A nanobody against a Pseudomonas type III effector

The surface our nanobody covers is mainly one helix of a type III effector from Pseudomonas. Acidic side chains run along it, interspersed with aromatic rings and an arginine, while a second helix and nearby loops form the edge of the site. Every structure and effect we discuss is a prediction, and none rests on a binding measurement.

Here is the target: MIGIPPHSPLNNPLNAAPPEELRQRPEAGVPDRESIRMGVREEDAYRTLDVFFDVAEANGIKDLNPSHGKPYLDNNLNPPGNVVPLSVHFRPDRPDDTYSPGHLKAVNNFGTQLDARLKQLNIRNVGPEE

And here is the starting nanobody: EVQLVESGGGVVQPGGSLRLSCAASGFTLSKYVMYWYRQAAGIERELIAAISRHGFIYYVDSVKGRFTISRDNSENTMYLQMNSLRAEDTGLYYCARLKNEDGPAGDQENLIWGQGTLVTVSS

Here is the predicted structure of the unmutated complex.
């Protein structure tokens, strides 16, 4: 018999900016963002994936497994163009499904450093995908 | 001096194959995201394929399954194997690299281009 993990409102991908009073504070031992989802212009997709891996390497994350979805045309962009959905999901590193302090720090640093690096490279999150 | 030199274009019948080369000098090709673009007469250059520094490979839908991008880091050369060629593949094929890592790849003014190699698919 397999236990079903409880739903976590902190990882709801449909909420880009949940209201403050609905947002649970991060618990000790849980990263600020276990999942990162974004959309980037097609021409920037593989530059962005390179940044994912550069930031992972800088933080000792060895098993990053990002996904890229099917491109979709976004006519609301100027100019219009294809958008590639990108995502990465982190998992606990201990057998009891908890994060070690080092891995927790690495995952939190990943999110912060990714945001800073993408801004430096002028790579915009133009998602969500439709 | 950074230079990109495309070669391997030519005239081929529909269903035929060509292999394009992009020889890079003045930089190490594997340290950059590298792109293939093509330009049909009267339209802007369009992205068709890319290979990232970490080896991720992208194709637009119109060439997926028919074209294969690769690189040989010992020769500092990128390739585009084009199979099952169609009349709409006719155009000038360019390889490209960003001028500056900080510039957006979607702004084609931020790309360094080769001279192009002409591919003609004639029925």
């Amino acid at each position: 018999m397999i236990g079903i993990p409880p739903h976590s409102p902190l990882n709801n991908p449909l909420n880009a900016a949940p209201p403050e009073e609905l947002r649970q504070r991060p618990e000790a031992g849980v990263p600020d963002r276990e999942s990162i989802r974004m959309g980037v212009r097609e021409e920037d997709a593989y530059r962005t994936l390179d940044v994912f891996f550069d930031v992972a390497e800088a933080n000792g994350i060895k098993d990053l497994n990002p996904s890229h979805g099917k491109p979709y045309l976004d006519n609301n962009l100027n100019p219009p163009g294809n958008v590639v959905p990108l995502s990465v999901h982190f998992r606990p590193d201990r057998p009891d499904d908890t994060y070690s302090p080092g891995h927790l720090k690495a995952v939190n640093n990943f999110g912060t450093q990714l945001d800073a690096r993408l801004k430096q490279l002028n790579i915009r999150n133009v998602g969500p995908e439709e | 001096e950074v230079q990109l030199v495309e070669s391997g274009g030519g005239v081929v019948q529909p269903g035929g194959s060509l292999r394009l080369s992009c020889a890079a000098s003045g930089f190490t090709l594997s340290k950059y995201v590298m792109y293939w673009y093509r330009q049909a007469a009267g339209i802007e250059r369009e992205l068709i394929a890319a290979i990232s520094r970490h080896g991720f490979i992208y194709y637009v839908d119109s060439v997926k399954g028919r074209f294969t991008i690769s690189r040989d880091n010992s020769e500092n050369t990128m390739y585009l194997q084009m199979n099952s060629l169609r009349a709409e593949d006719t155009g000038l094929y360019y390889c490209a690299r960003l001028k500056n890592e900080d510039g957006p790849a979607g702004d084609q003014e931020n790309l360094i281009w080769g001279q192009g190699t002409l591919v003609t698919v004639s029925s």

Residues are numbered sequentially along each chain, without an antibody scheme. At the start, the binder's CDR2 lies along the target helix from E42 to D54, while CDR1 and CDR3 meet it around E43 and R47. Each step mutates the best design so far, which we call the baseline.

We begin with S52→T in CDR2, where the serine rests against target Y46 and hydrogen bonds to D50. The modelled interaction gets weaker, and no reliable binding pose emerges. Threonine keeps the hydroxyl, so perhaps there is no room for its extra methyl group.

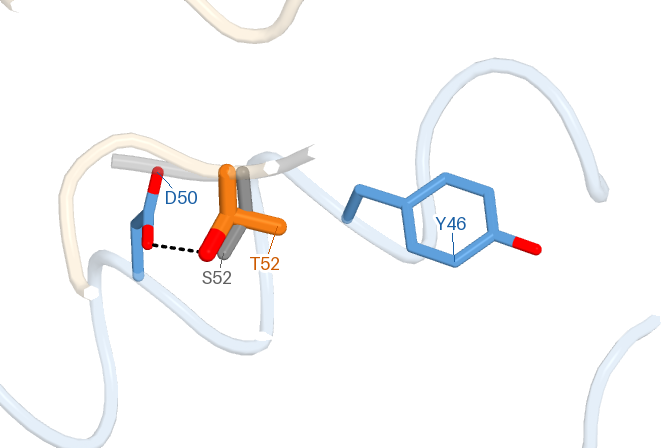
S52→T beside target Y46 and D50, with the old side chain in gray, the new one in orange and target residues in blue. In every panel, a dashed line is a polar contact in that particular model; some don't hold up in repeat predictions, and the text doesn't count them.

Next comes R53→Y/E101→Y. The CDR2 arginine forms salt bridges with target D50 and D54; the CDR3 glutamate pairs with target R117, and its backbone hydrogen bonds to R47. This combination is computed to be unfavorable, with an uncertain pose. Lost charge pairing could be responsible, but we cannot separate the two mutations.

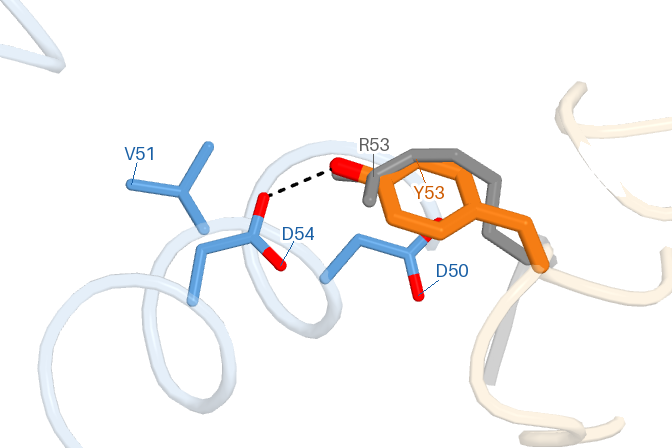
R53→Y with target D50, V51 and D54.

S52→H/A105→K changes the serine at target Y46 and D50 along with a CDR3 alanine, which touches target E43 and makes a backbone hydrogen bond to D44. Here the modelled interaction gets much weaker. The binder cannot be placed with confidence, though crowding is plausible when two small residues grow.

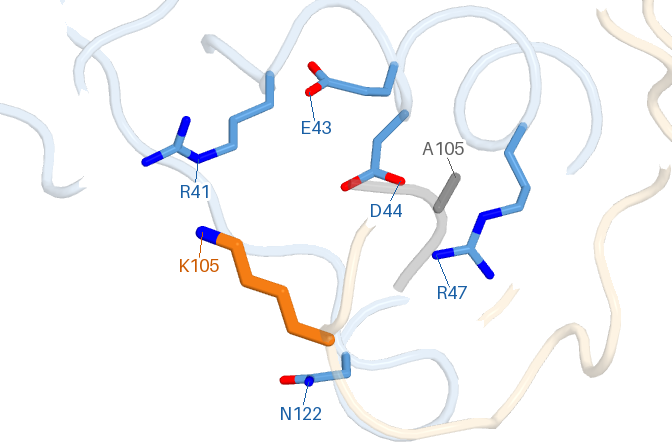
A105→K, overlaid on the baseline pose, with target R41, E43, D44, R47 and N122.

Now take Y58→Q. This CDR2 tyrosine hydrogen bonds to target E42 and lies against both E42 and Y46. The mutation is computed to be unfavorable and leaves the pose in doubt. Glutamine can still form hydrogen bonds, which suggests that the flat ring matters.

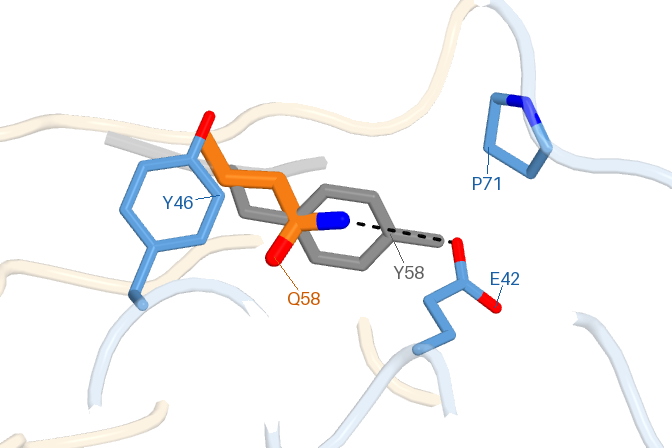
Y58→Q with target E42, Y46 and P71.

In S52→R/Y58→F, two binder neighbors of target Y46 lose the hydroxyls that bond to D50 and E42, respectively. The result is a much weaker modelled interaction, without a dependable pose. Arginine may be too large for position 52, although the missing tyrosine hydroxyl could also contribute.

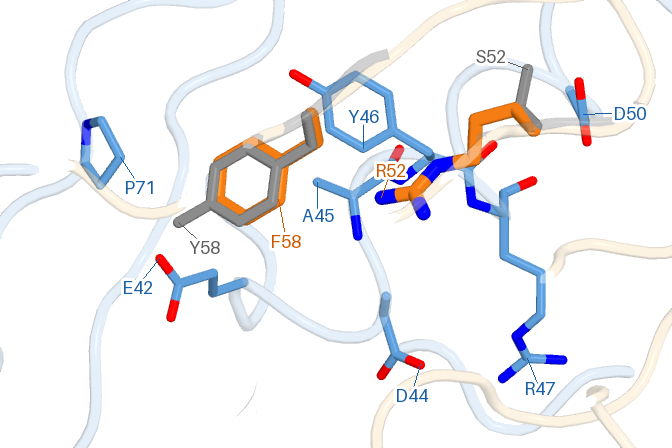
S52→R/Y58→F, overlaid on the baseline pose, near target E42, Y46, R47 and D50.

P104→Q replaces a CDR3 proline that only grazes target D44, R47 and N122. The modelled interaction gets stronger, and Q104 joins the baseline. Glutamine brushes the same residues plus R124, so the contacts hardly explain the gain. Releasing proline's backbone constraint may let the loop settle better.

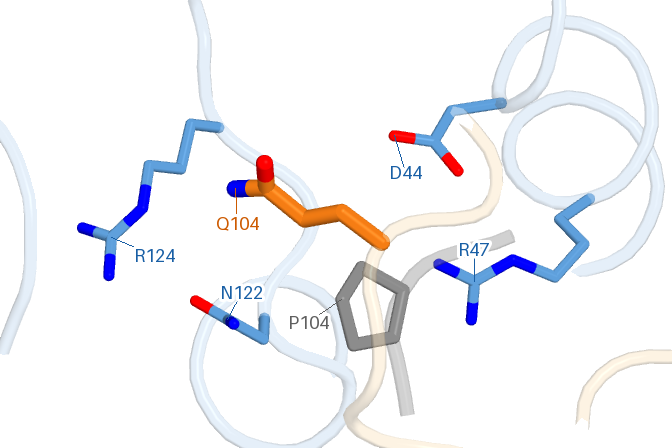
P104→Q with target D44, R47, N122 and R124.

Consider Y35→L/S52→D. The CDR1 tyrosine touches target E43 and hydrogen bonds to its backbone, while the serine again meets Y46 and D50. The pair is computed to be strongly unfavorable, and no trustworthy pose results. Leucine's side chain cannot hydrogen bond, and aspartate would put negative charge beside target D50; either could be costly.

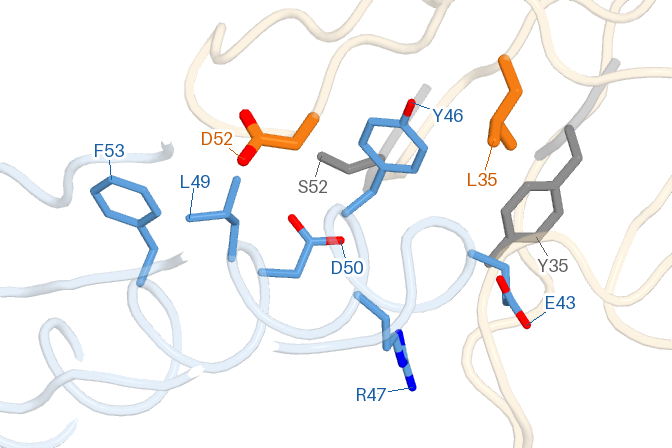
Y35→L/S52→D near target E43, Y46, R47 and D50.

With F56→N we replace a CDR2 ring nestled against target Y46, L49 and F53. The modelled interaction becomes much weaker. We have no firm pose to inspect, but a small polar amide is probably a poor cover for this hydrophobic patch.

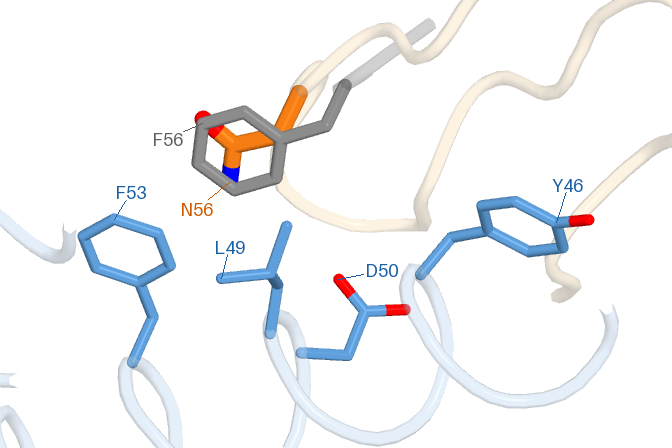
F56→N with target Y46, L49, D50 and F53.

S52→K puts a positive charge where the serine contacts target Y46 and D50. It is computed to be strongly unfavorable, with the binder's placement unresolved. Although lysine complements aspartate in charge, its length likely prevents it from fitting where even threonine does poorly.

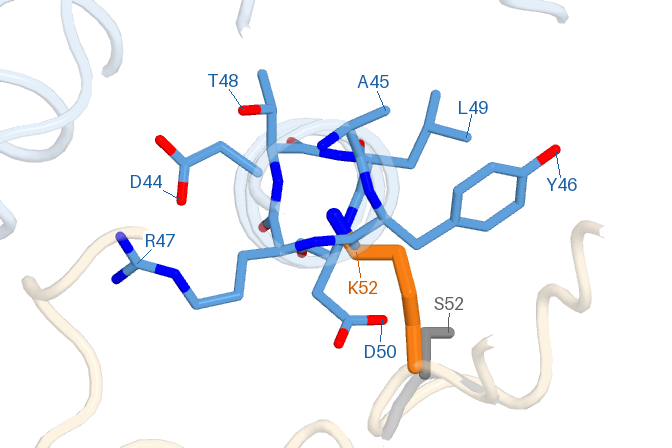
S52→K, overlaid on the baseline pose, beside target residues D44 through D50.

F56→S/Y58→T exchanges two rings for small hydroxyl-bearing side chains. The phenylalanine covers target Y46, L49 and F53, and the tyrosine meets E42 and Y46. The modelled interaction gets far weaker and yields no convincing pose. That fits the single mutations at these positions and points to lost packing around target Y46.

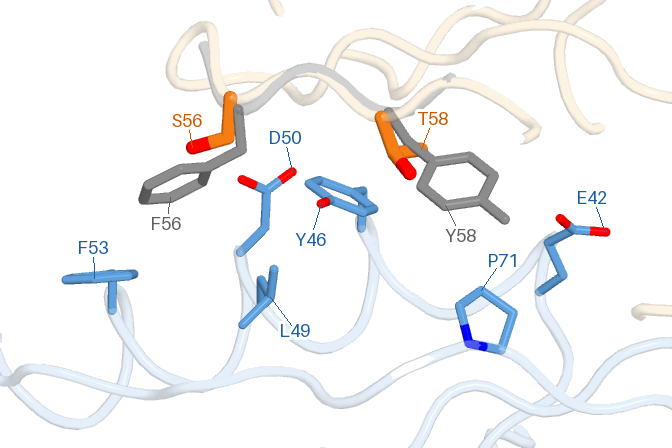
F56→S/Y58→T, overlaid on the baseline pose, near target E42, Y46, L49 and F53.

In CDR3, G106→Y replaces a glycine that makes only glancing contact with target E43. This step is computed to be favorable, so the baseline now carries Q104 and Y106. The tyrosine itself finds no consistent partner on the target. Elsewhere, binder K64 gains a salt bridge to target E42 and binder Y58 reaches E43, although binder D61 comes near the like-charged E42. Binder V33 and Y35 lose their contacts with target R47 and E43, respectively. The benefit may be indirect, perhaps through loop shape, but the contacts do not settle it.

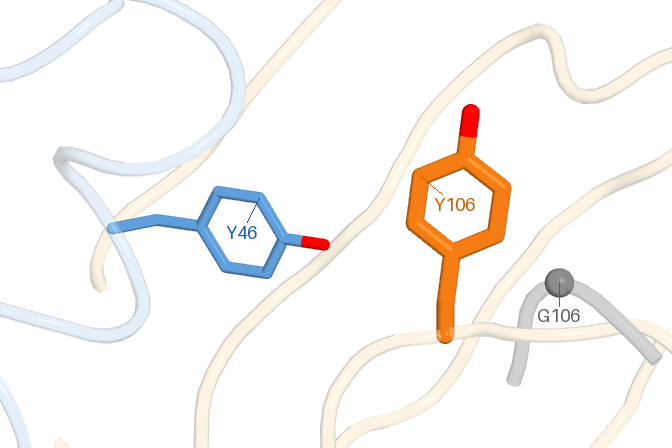
G106→Y with target Y46, the previous binder overlaid on the new pose.

R53→N removes the charge that pairs with target D50 and D54. The modelled interaction is essentially unchanged, and we keep the baseline. Asparagine loses the salt bridges but preserves the packing and backbone hydrogen bond at D50. Meanwhile, several shifts from the previous step reverse: binder Y35 bonds to target E43 again, and binder K64 leaves E42. The arginine's charge appears dispensable here.

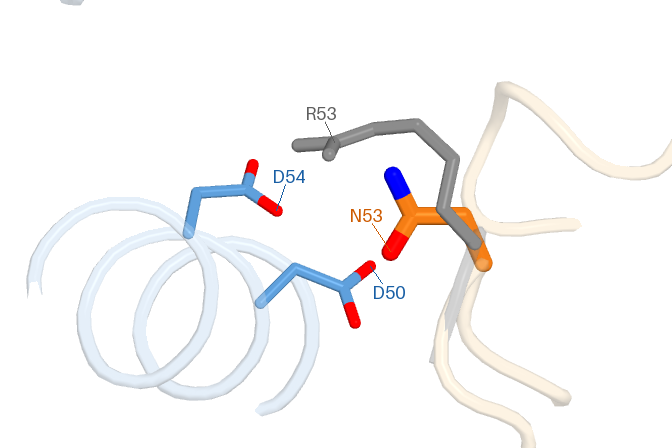
R53→N with target D50 and D54.

R53→K changes the same partner of target D50 and D54 while keeping it positive. The mutation is computed to be about neutral, so arginine stays. Lysine retains the D54 salt bridge, along with the packing and backbone bond at D50. Those D50 contacts, shared by arginine, asparagine and lysine, may be what counts.

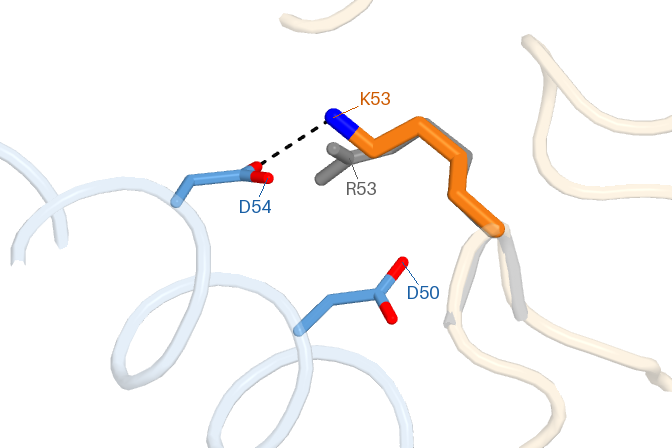
R53→K with target D50 and D54.

A50→R alters a binder alanine in CDR2 that sits against target Y46. A far weaker modelled interaction follows, with no well-defined pose. The likely reason is that a long, charged side chain cannot occupy the space of a methyl group.

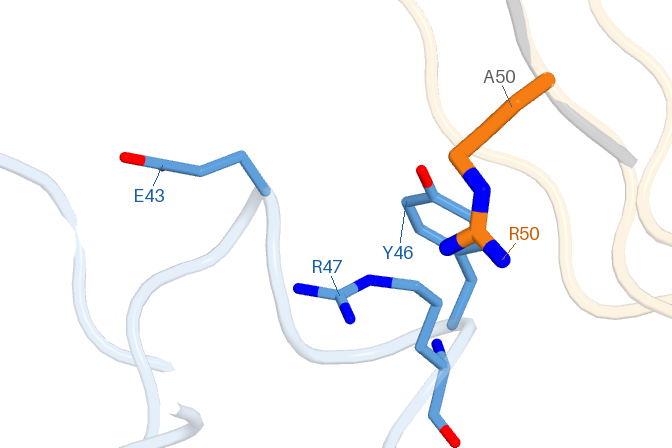
A50→R, overlaid on the baseline pose, with target E43, Y46 and R47.

Now for H54→R/Y58→H, both in CDR2. The histidine touches target D50 and F53, hydrogen bonding to D54 and, through its backbone, to D50. The tyrosine currently lies against target E42, E43 and Y46. The modelled interaction gets stronger, and both mutations enter the baseline. In a shifted pose, binder R54 keeps the D50 and F53 contacts and forms salt bridges with target D54 and E57. Binder H58 hydrogen bonds to E42 and keeps a ring against Y46. Binder V33 and Y35 regain target R47 and E43, binder Y35 and A50 leave Y46, and binder D61 moves away from E42. Arginine's reach toward the acidic end of the helix is an attractive explanation, but neither mutation is tested alone.

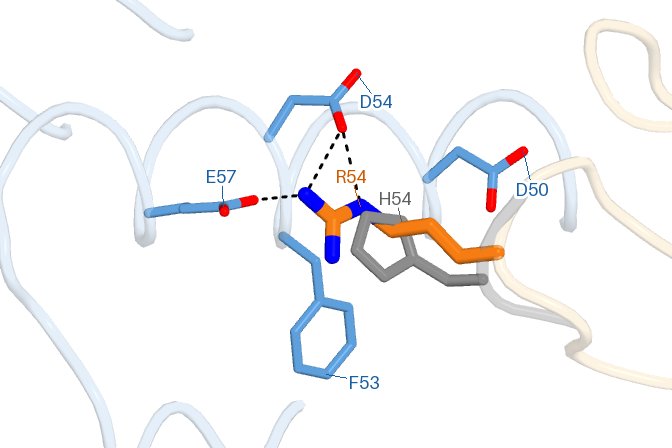
H54→R with target D50, F53, D54 and E57.

The best design overall carries H54→R/Y58→H/P104→Q/G106→Y, and its modelled interaction is much stronger than at the start. In its confidently predicted interface, binder Q104 rests on target N122, and binder Y106 now contacts target R41, E43 and P79.

Here is its sequence: EVQLVESGGGVVQPGGSLRLSCAASGFTLSKYVMYWYRQAAGIERELIAAISRRGFIHYVDSVKGRFTISRDNSENTMYLQMNSLRAEDTGLYYCARLKNEDGQAYDQENLIWGQGTLVTVSS

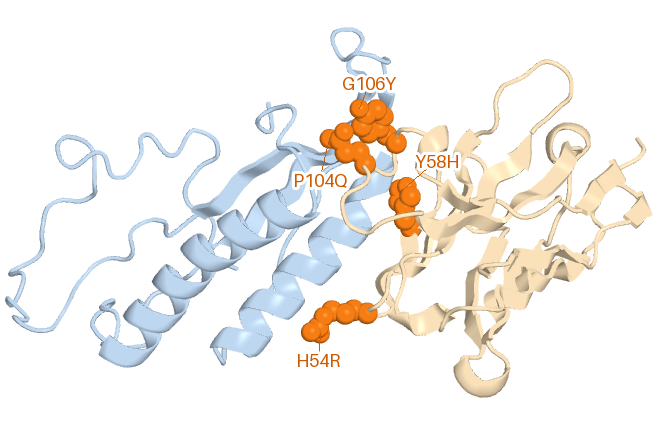
The whole final complex, with the target in pale blue, the binder in pale orange and the side chains that differ from the start as orange spheres.

So what does this target want from a binder? The predictions favor a CDR2 fitted closely to the main helix: small residues at binder positions 50 and 52, with serine at 52 bonding to target D50, and phenylalanine at 56 covering target Y46, L49 and F53. At binder position 58 they favor a ring that can hydrogen bond to target E42, and histidine there does well together with an arginine at 54 that reaches target D54 and E57. Binder position 53 tolerates arginine, lysine or asparagine. CDR3 holds target D44, R47 and N122 through its backbone, with glutamine preferred to proline at 104 and tyrosine to glycine at 106. The predictions argue against enlarging binder positions 50 and 52, even to offer a complementary charge, and against trading the rings at 56 and 58 for nonaromatic polar side chains.